# Substitutions in a nanobody against glutamine cyclotransferase

The target is glutamine cyclotransferase from Actinomycetes.

Target sequence: MTGRRHLVPALLAVAWLVTACSPQSPVAAGASGADLRVEILRTLDHDPNAFTQGLEIDGTELLEGTGRPGESWVQATDLASGTVRARADLPSPLFGEGITVSGDTVWQLTWRDGVAVARDRATLAEQRRVPFDGEGWGICALPDALVTSDGSPTLTFRDPVTFEPRRTVQAVRDGNPLGRLNELECADDGAVYANVWTTDTFVRIDPSDGRVTAEIDATVLRDALPPGPRDVDVLNGIAQIPGTDHFLVTGKYWPRMFEVRFVP

Starting nanobody, numbered sequentially along the chain: QLQLVESGGGLVQPGGSLRLSCEASGSTFGINYMAWYRQAPGKQRELVAWIFDDGGTDYADSVKGRFTISRDNAKNTVYLQMNSLRPEDTAIYYCAASVVRGLTVTEHWGKGTPVTVSS

Computed backbone of the complex, before any changes:
């Protein structure tokens, strides 16, 4: 695309223009257009000091995990009242990443520290660690597996007790690998939703084969952010509100989170 | 036992440059990354930059574009090149290492090197 010095035969494409009155053959809308967009339903406060790496709703609680050494924690908050029920710090030098609930366990990834942390769901207290190769970015729980991302197109499916990898898929959009997969949400519709790092985009992925089934334009969210005490960072954090087609979404250092739905 | 020794601090005028060094010696097995922190008077210690053993780096927003972290693996030494220094960069600069051995992750610190930026 950026190589504008094509000398080409494109001049010969004139014949196709005449069919149309309409947008040219797929060049117009194409693969670059989002399939869905975000519609904001409610706006909620968010801690502007949270470097959000994971977000999940379990029952009546919102769980959030944050990153950066000395700033990483996991917190459980009553969704209706906003009251913090439990919080556990992840001590420096660990860099916290995604979190998810699986049974009575909260899993917390680390970015490059070689471990993942298993925590008691009720107290968030660390119970054990497991070895973890490579980078940890996002995590979510399917009924029989944990799903992790590492910034590549790869989703890794793991044993929910031992954390051992079982299988992988590659996220593919229109025949091309789609990387930068970050925070994950395993939703009731059976799909995996992912933040695409450094963009205002979510993608919906079929976990059976890695096929990207929708691209979701979330640019409206950044435009809805008020000025705050610090510069906001990337869009990151997605949690389904159970039993609905609504999601809570936020970003790193964002002073807001949003209840949204995804619409054509 | 892992030892971290910083050097290269001093007094510099605004707009000037310094290069800090941190040499790791002793038990260097298991170092996952090395980092520079700083602590200004009356402030909490903050992360400035880090470098992993594979060469990956990251920076605090306040220093991006002005500071560069680098590593000489043969010498077990990490450098912080500080350019376009400002008075708010005045702090004691500490080298730190994250060490991973099995499931244990520990943090090790140098004694610090003072940097003063003033006219």
């Amino acid at each position: 695309m950026t190589g504008r010095r094509h000398l080409v035969p494109a001049l010969l494409a004139v014949a196709w223009l005449v069919t149309a009155c309409s947008p040219q053959s797929p060049v117009a809308a194409g693969a670059s257009g989002a399939d869905l967009r975000v519609e904001i339903l409610r706006t909620l406060d968010h801690d502007p000091n949270a470097f959000t790496q994971g977000l999940e709703i379990d029952g009546t609680e919102l769980l959030e995990g944050t990153g950066r050494p000395g700033e990483s924690w996991v917190q459980a908050t009553d969704l209706a009242s906003g009251t913090v029920r439990a919080r556990a710090d992840l001590p420096s030098p660990l860099f916290g990443e995604g979190i998810t609930v699986s049974g009575d366990t909260v899993w917390q990834l680390t970015w490059r520290d070689g471990v993942a942390v298993a925590r008691d769901r009720a107290t968030l207290a660390e119970q054990r660690r497991v070895p973890f190769d490579g980078e940890g970015w996002g995590i979510c729980a399917l009924p029989d597996a944990l799903v992790t991302s590492d910034g590549s197109p790869t989703l890794t499916f793991r044993d929910p007790v031992t954390f051992e990898p079982r299988r992988t898929v590659q996220a593919v959009r229109d025949g091309n690998p789609l990387g930068r997969l970050n925070e994950l949400e395993c939703a009731d519709d059976g799909a995996v939703y992912a933040n695409v790092w450094t963009t205002d985009t979510f993608v919906r992925i079929d976990p059976s084969d890695g096929r990207v089934t929708a691209e979701i334009d979330a640019t409206v969210l950044r435009d809805a952010l008020p000025p705050g005490p610090r510069d906001v960072d990337v869009l990151n954090g997605i949690a389904q509100i159970p039993g609905t087609d609504h999601f809570l979404v936020t970003g790193k250092y964002w002073p807001r989170m949003f209840e949204v739905r995804f619409v054509p | 036992q892992l030892q971290l020794v910083e050097s290269g601090g001093g007094l510099v005028q605004p707009g000037g440059s310094l290069r800090l060094s941190c040499e790791a010696s002793g038990s260097t097995f298991g170092i996952n990354y090395m980092a520079w922190y700083r602590q200004a008077p009356g402030k909490q210690r903050e992360l400035v930059a880090w470098i992993f053993d594979d060469g990956g780096t990251d920076y605090a927003d306040s220093v991006k574009g002005r500071f560069t972290i680098s590593r000489d693996n043969a010498k077990n030494t990490v450098y912080l090149q500080m350019n376009s220094l400002r008075p708010e960069d005045t702090a004691i600069y500490y080298c730190a290492a994250s060490v991973v051995r099995g499931l244990t992750v520990t943090e090790h610190w140098g004694k610090g090197t003072p940097v003063t930026v003033s006219s």

All structures and binding effects described here are computed predictions, not measurements.

## Candidate 1: V100L

Binder V100, in CDR3, only grazes target D113. Lengthening it to leucine scores below the starting design, which remains the baseline.

L100 rests against target G114, the pose shifts, and binder D58 picks up a contact with target L7. Making room for leucine may cost more than these contacts return.

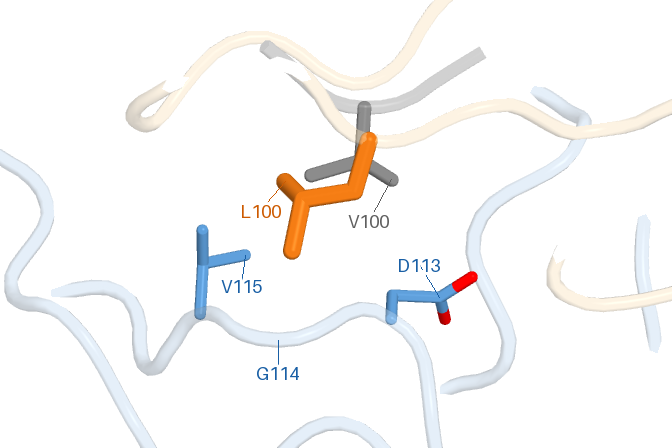
V100L with target D113, G114 and V115, showing the old side chain in gray, the new one in orange and target residues in blue. Each close-up shows one of several predicted models, with close polar atoms joined by dashes; some don't hold up in repeat predictions, and the text doesn't count them.

## Candidate 2: D58E

Binder D58, in CDR2, makes marginal contact with target R68. Glutamate keeps the charge and adds one methylene. The result is a large predicted loss.

The nanobody can no longer be placed with confidence. So faint an original contact does not explain an effect this large.

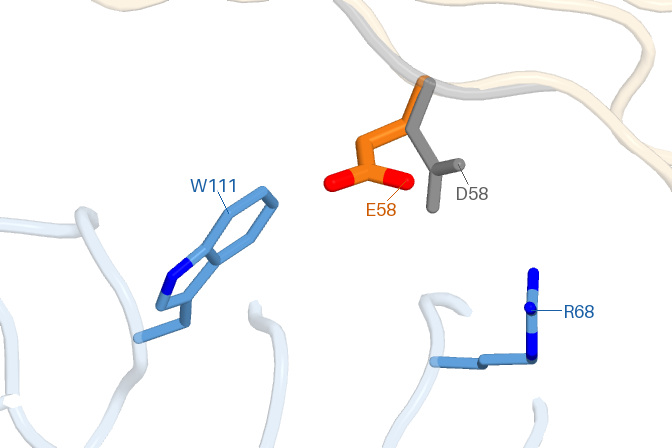
D58E laid onto the baseline pose, with target R68 and W111.

## Candidate 3: G56D

Binder G56, also in CDR2, has no consistent partner on the target. Aspartate here is favored by the calculation, and G56D enters the baseline.

The pose shifts, and D56 forms salt bridges with target R5 and R112. Binder D54 already pairs with that same R112, so the gain plausibly comes from bringing a second carboxylate to a positively charged patch.

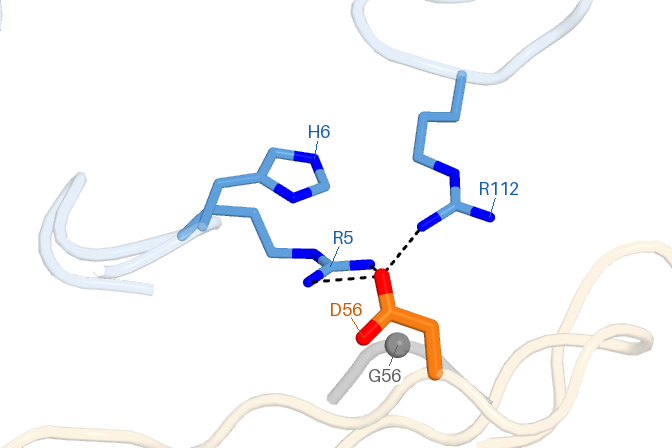
G56D with target R5, H6 and R112.

## Candidate 4: V105M

In CDR3, binder V105 sits against target P93 and L94. Methionine, also nonpolar but longer and more flexible, scores far below the baseline.

No reliable pose emerges. Hydrophobicity alone seems insufficient here, perhaps because this target loop suits the short, branched shape of valine.

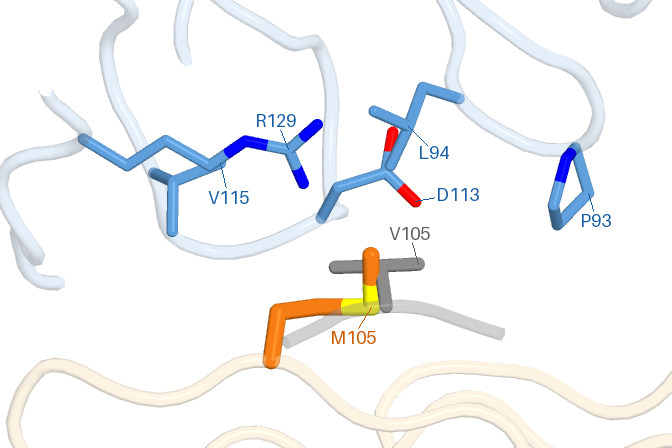
V105M with target P93, L94, D113, V115 and R129.

## Candidate 5: L103R

Binder L103, in CDR3, nestles against target V115, R129, V130 and P131, and its backbone hydrogen-bonds to R129. Substituting arginine is expected to hurt greatly.

The binding geometry becomes uncertain. A likely reason is that a long, positive side chain suits neither the largely nonpolar strand surface nor the charge of target R129.

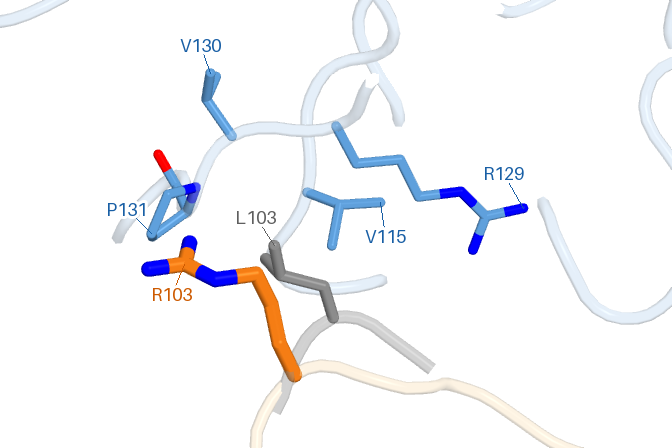
L103R overlaid on the baseline pose, with target V115, R129, V130 and P131.

## Candidate 6: W50F

In the current baseline, binder W50 of CDR2 leans on target W111. Replacing it with the smaller phenylalanine brings a predicted gain, and W50F is carried forward alongside G56D.

F50 contacts both target F95 and W111, as tryptophan does in the starting design. The single ring may settle against this aromatic pair more easily in the shifted pose.

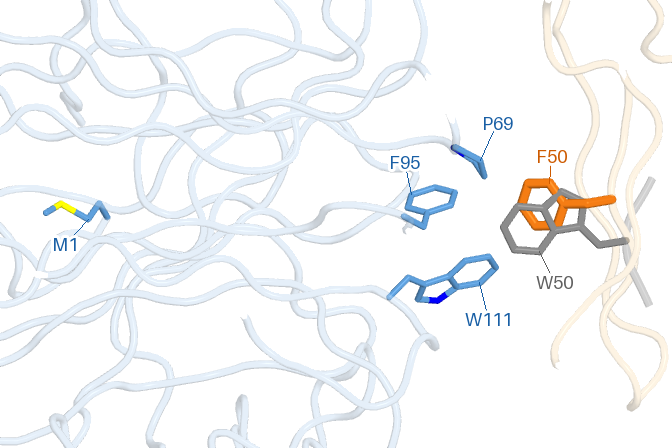
W50F with target M1, P69, F95 and W111.

## Candidate 7: V105Y

Binder V105, still resting on target P93 and L94, now becomes tyrosine. The calculation strongly disfavors this substitution.

It yields no dependable placement of the nanobody. Aromatic rings often stack well on proline, but this site may lack the room for one.

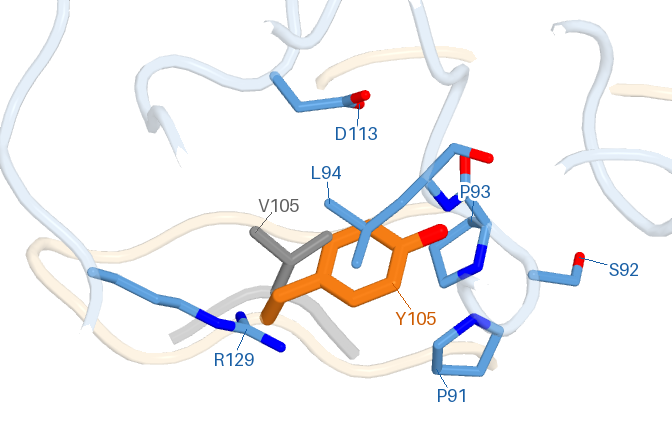
V105Y laid onto the baseline pose, with target residues including S92, P93 and L94.

## Candidate 8: Y33D

Binder Y33, in CDR1, lies against target P93 and hydrogen-bonds to its backbone. With aspartate in its place, the predicted effect is strongly negative.

The nanobody adopts a different pose, in which D33 merely brushes target R256. Aspartate has neither the ring nor the hydroxyl donor of tyrosine, so an anchor for the original pose is probably lost.

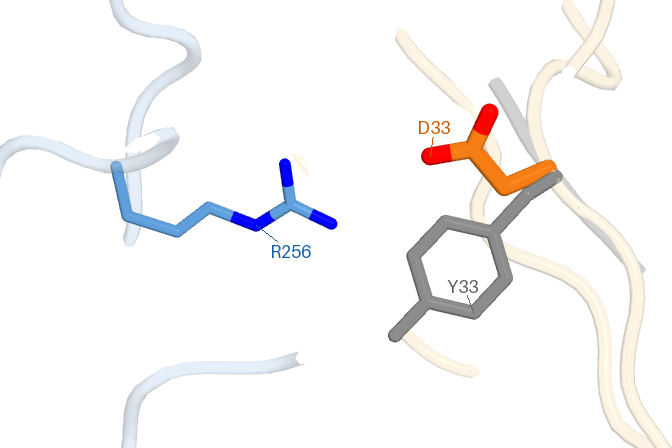
Y33D with target R256, the previous binder laid onto the new pose.

## Candidate 9: V105K

Lysine replaces binder V105, putting a positive charge at the position that meets target P93 and L94. The predicted loss is large.

The complex has no well-defined arrangement. Burying a charge could contribute, but the simplest inference is size, since methionine, tyrosine and lysine all extend well beyond valine.

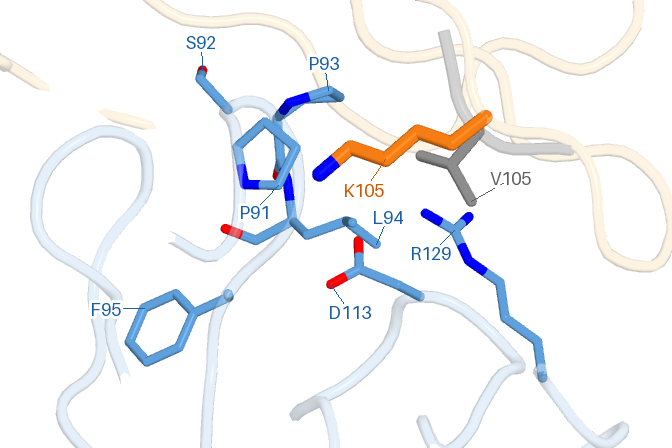
V105K overlaid on the baseline pose, with target residues including P93, L94 and D113.

## Candidate 10: L103S

Binder L103, which covers target V115 and R129 through P131, is changed to the small, polar serine. This candidate scores far below the baseline.

Its pose cannot be assigned confidently. Serine could in principle keep the backbone hydrogen bond, so this result and L103R together suggest that the nonpolar side chain of leucine matters.

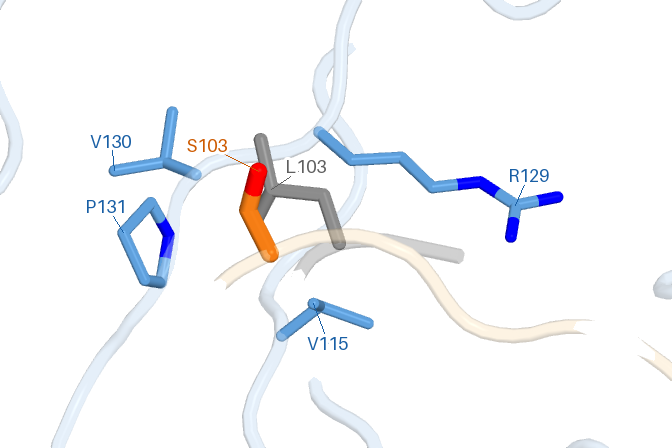
L103S with target V115, R129, V130 and P131.

## Candidate 11: T106Y

Binder T106, in CDR3, has only a glancing contact with target P93. Tyrosine here is expected to hurt substantially.

Y106 engages that proline just as little, while binder D61 gains a salt bridge with target R230. These contacts do not account for the loss.

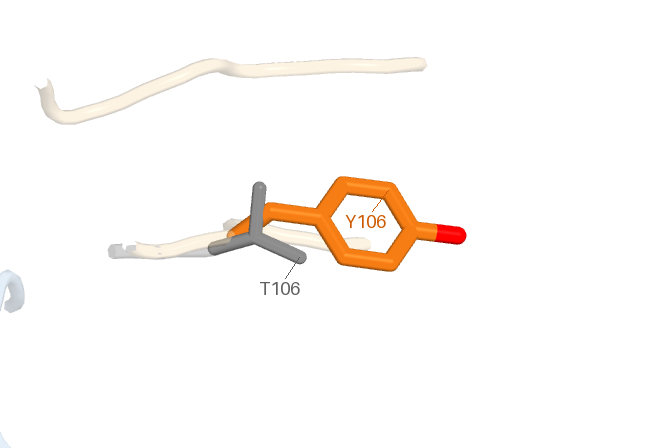
T106Y, with no target residue near enough to be drawn.

## Candidate 12: D54E

Binder D54, in CDR2, forms a salt bridge with target R112. Extending it to glutamate is disfavored by the calculation.

E54 keeps the bridge, and binder D61 again pairs with target R230. The contacts show no obvious defect, though a more flexible side chain may cost more to hold in place.

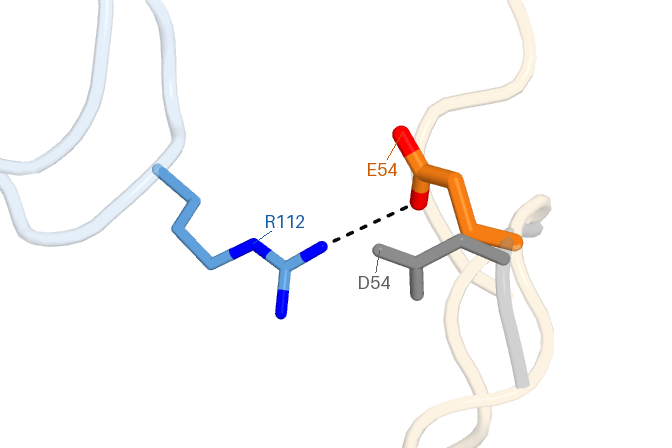
D54E with target R112.

## Candidate 13: Y33I

Isoleucine replaces binder Y33, the partner of both the ring and the backbone of target P93. The outcome is a large predicted loss.

No trustworthy pose is found. With both a charged and a nonpolar replacement disfavored, the position appears to need the reach, ring or hydroxyl of tyrosine, though these candidates cannot separate the three.

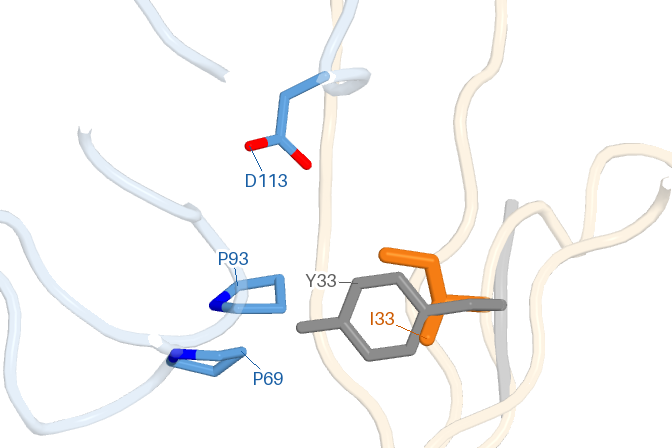
Y33I laid onto the baseline pose, with target P69, P93 and D113.

## Candidate 14: G102T

Binder G102, in CDR3, lightly touches target V115. Substituting threonine has a negative predicted effect.

The contact stays just as slight and offers no explanation. Glycine allows backbone angles that threonine resists, which may help the loop position the neighboring L103.

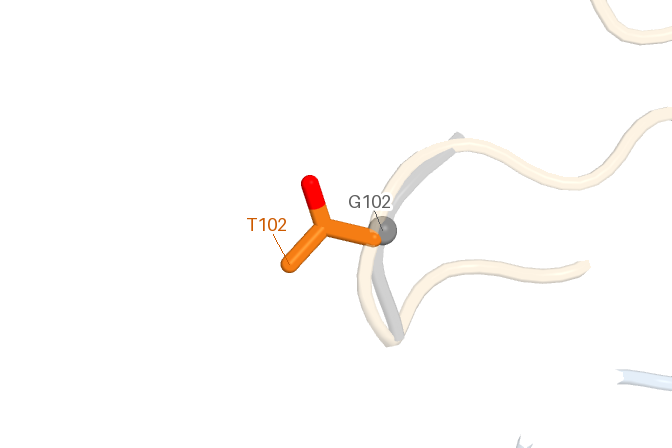
G102T, with no target residue within drawing distance.

## Candidate 15: F50V

Binder F50 lies against target F95 and W111. Valine, still nonpolar but smaller and without a ring, scores far below the baseline.

The nanobody's placement becomes uncertain. Since phenylalanine is favored over both tryptophan and valine, the site probably prefers a medium-sized ring, with valine too short to reach both partners.

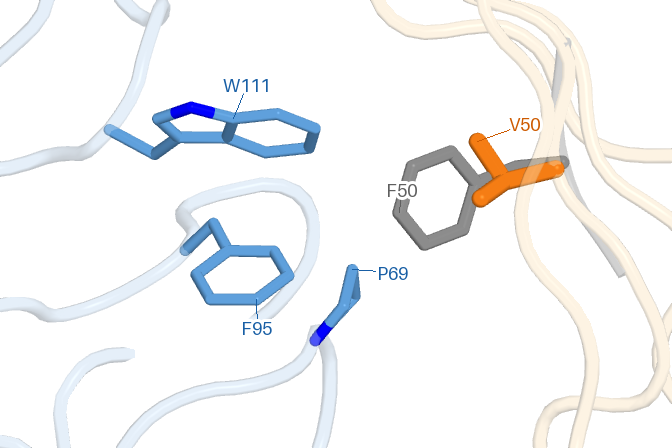
F50V overlaid on the baseline pose, with target P69, F95 and W111.

## The final design: G56D and W50F

The best design carries G56D and W50F and scores far above the starting nanobody. Its interface is predicted with moderate confidence. In this model binder D56 keeps its salt bridge to target R112 but not the one to R5, and binder D61 lies near the like-charged target D233.

Final sequence: QLQLVESGGGLVQPGGSLRLSCEASGSTFGINYMAWYRQAPGKQRELVAFIFDDGDTDYADSVKGRFTISRDNAKNTVYLQMNSLRPEDTAIYYCAASVVRGLTVTEHWGKGTPVTVSS

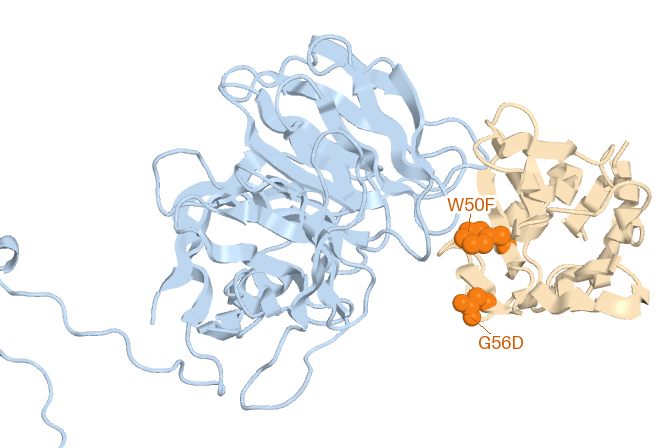
The whole final complex, with the target pale blue, the binder pale orange and the side chains from W50F and G56D as orange spheres.

## What this target wants from a binder

The predictions favor aspartates at binder positions 54 and 56, facing target R112, and phenylalanine at 50, against target F95 and W111. They also favor tyrosine at 33 and a compact valine at 105, both on the target loop around P93, and a nonpolar leucine at 103 on the strands carrying target V115 and V130. Binder N32, Y37, L47, F52, S98 and E107 add modelled contacts, but their preferences are untested.

The calculation argues against longer side chains at binder position 105, polar or charged ones at 103, and removing the ring at 33 or 50. It also favors leaving binder D58, V100, G102 and T106 as they are, despite their faint contacts. Even aspartate to glutamate, which preserves the charge, is a predicted loss at both positions where it is tried.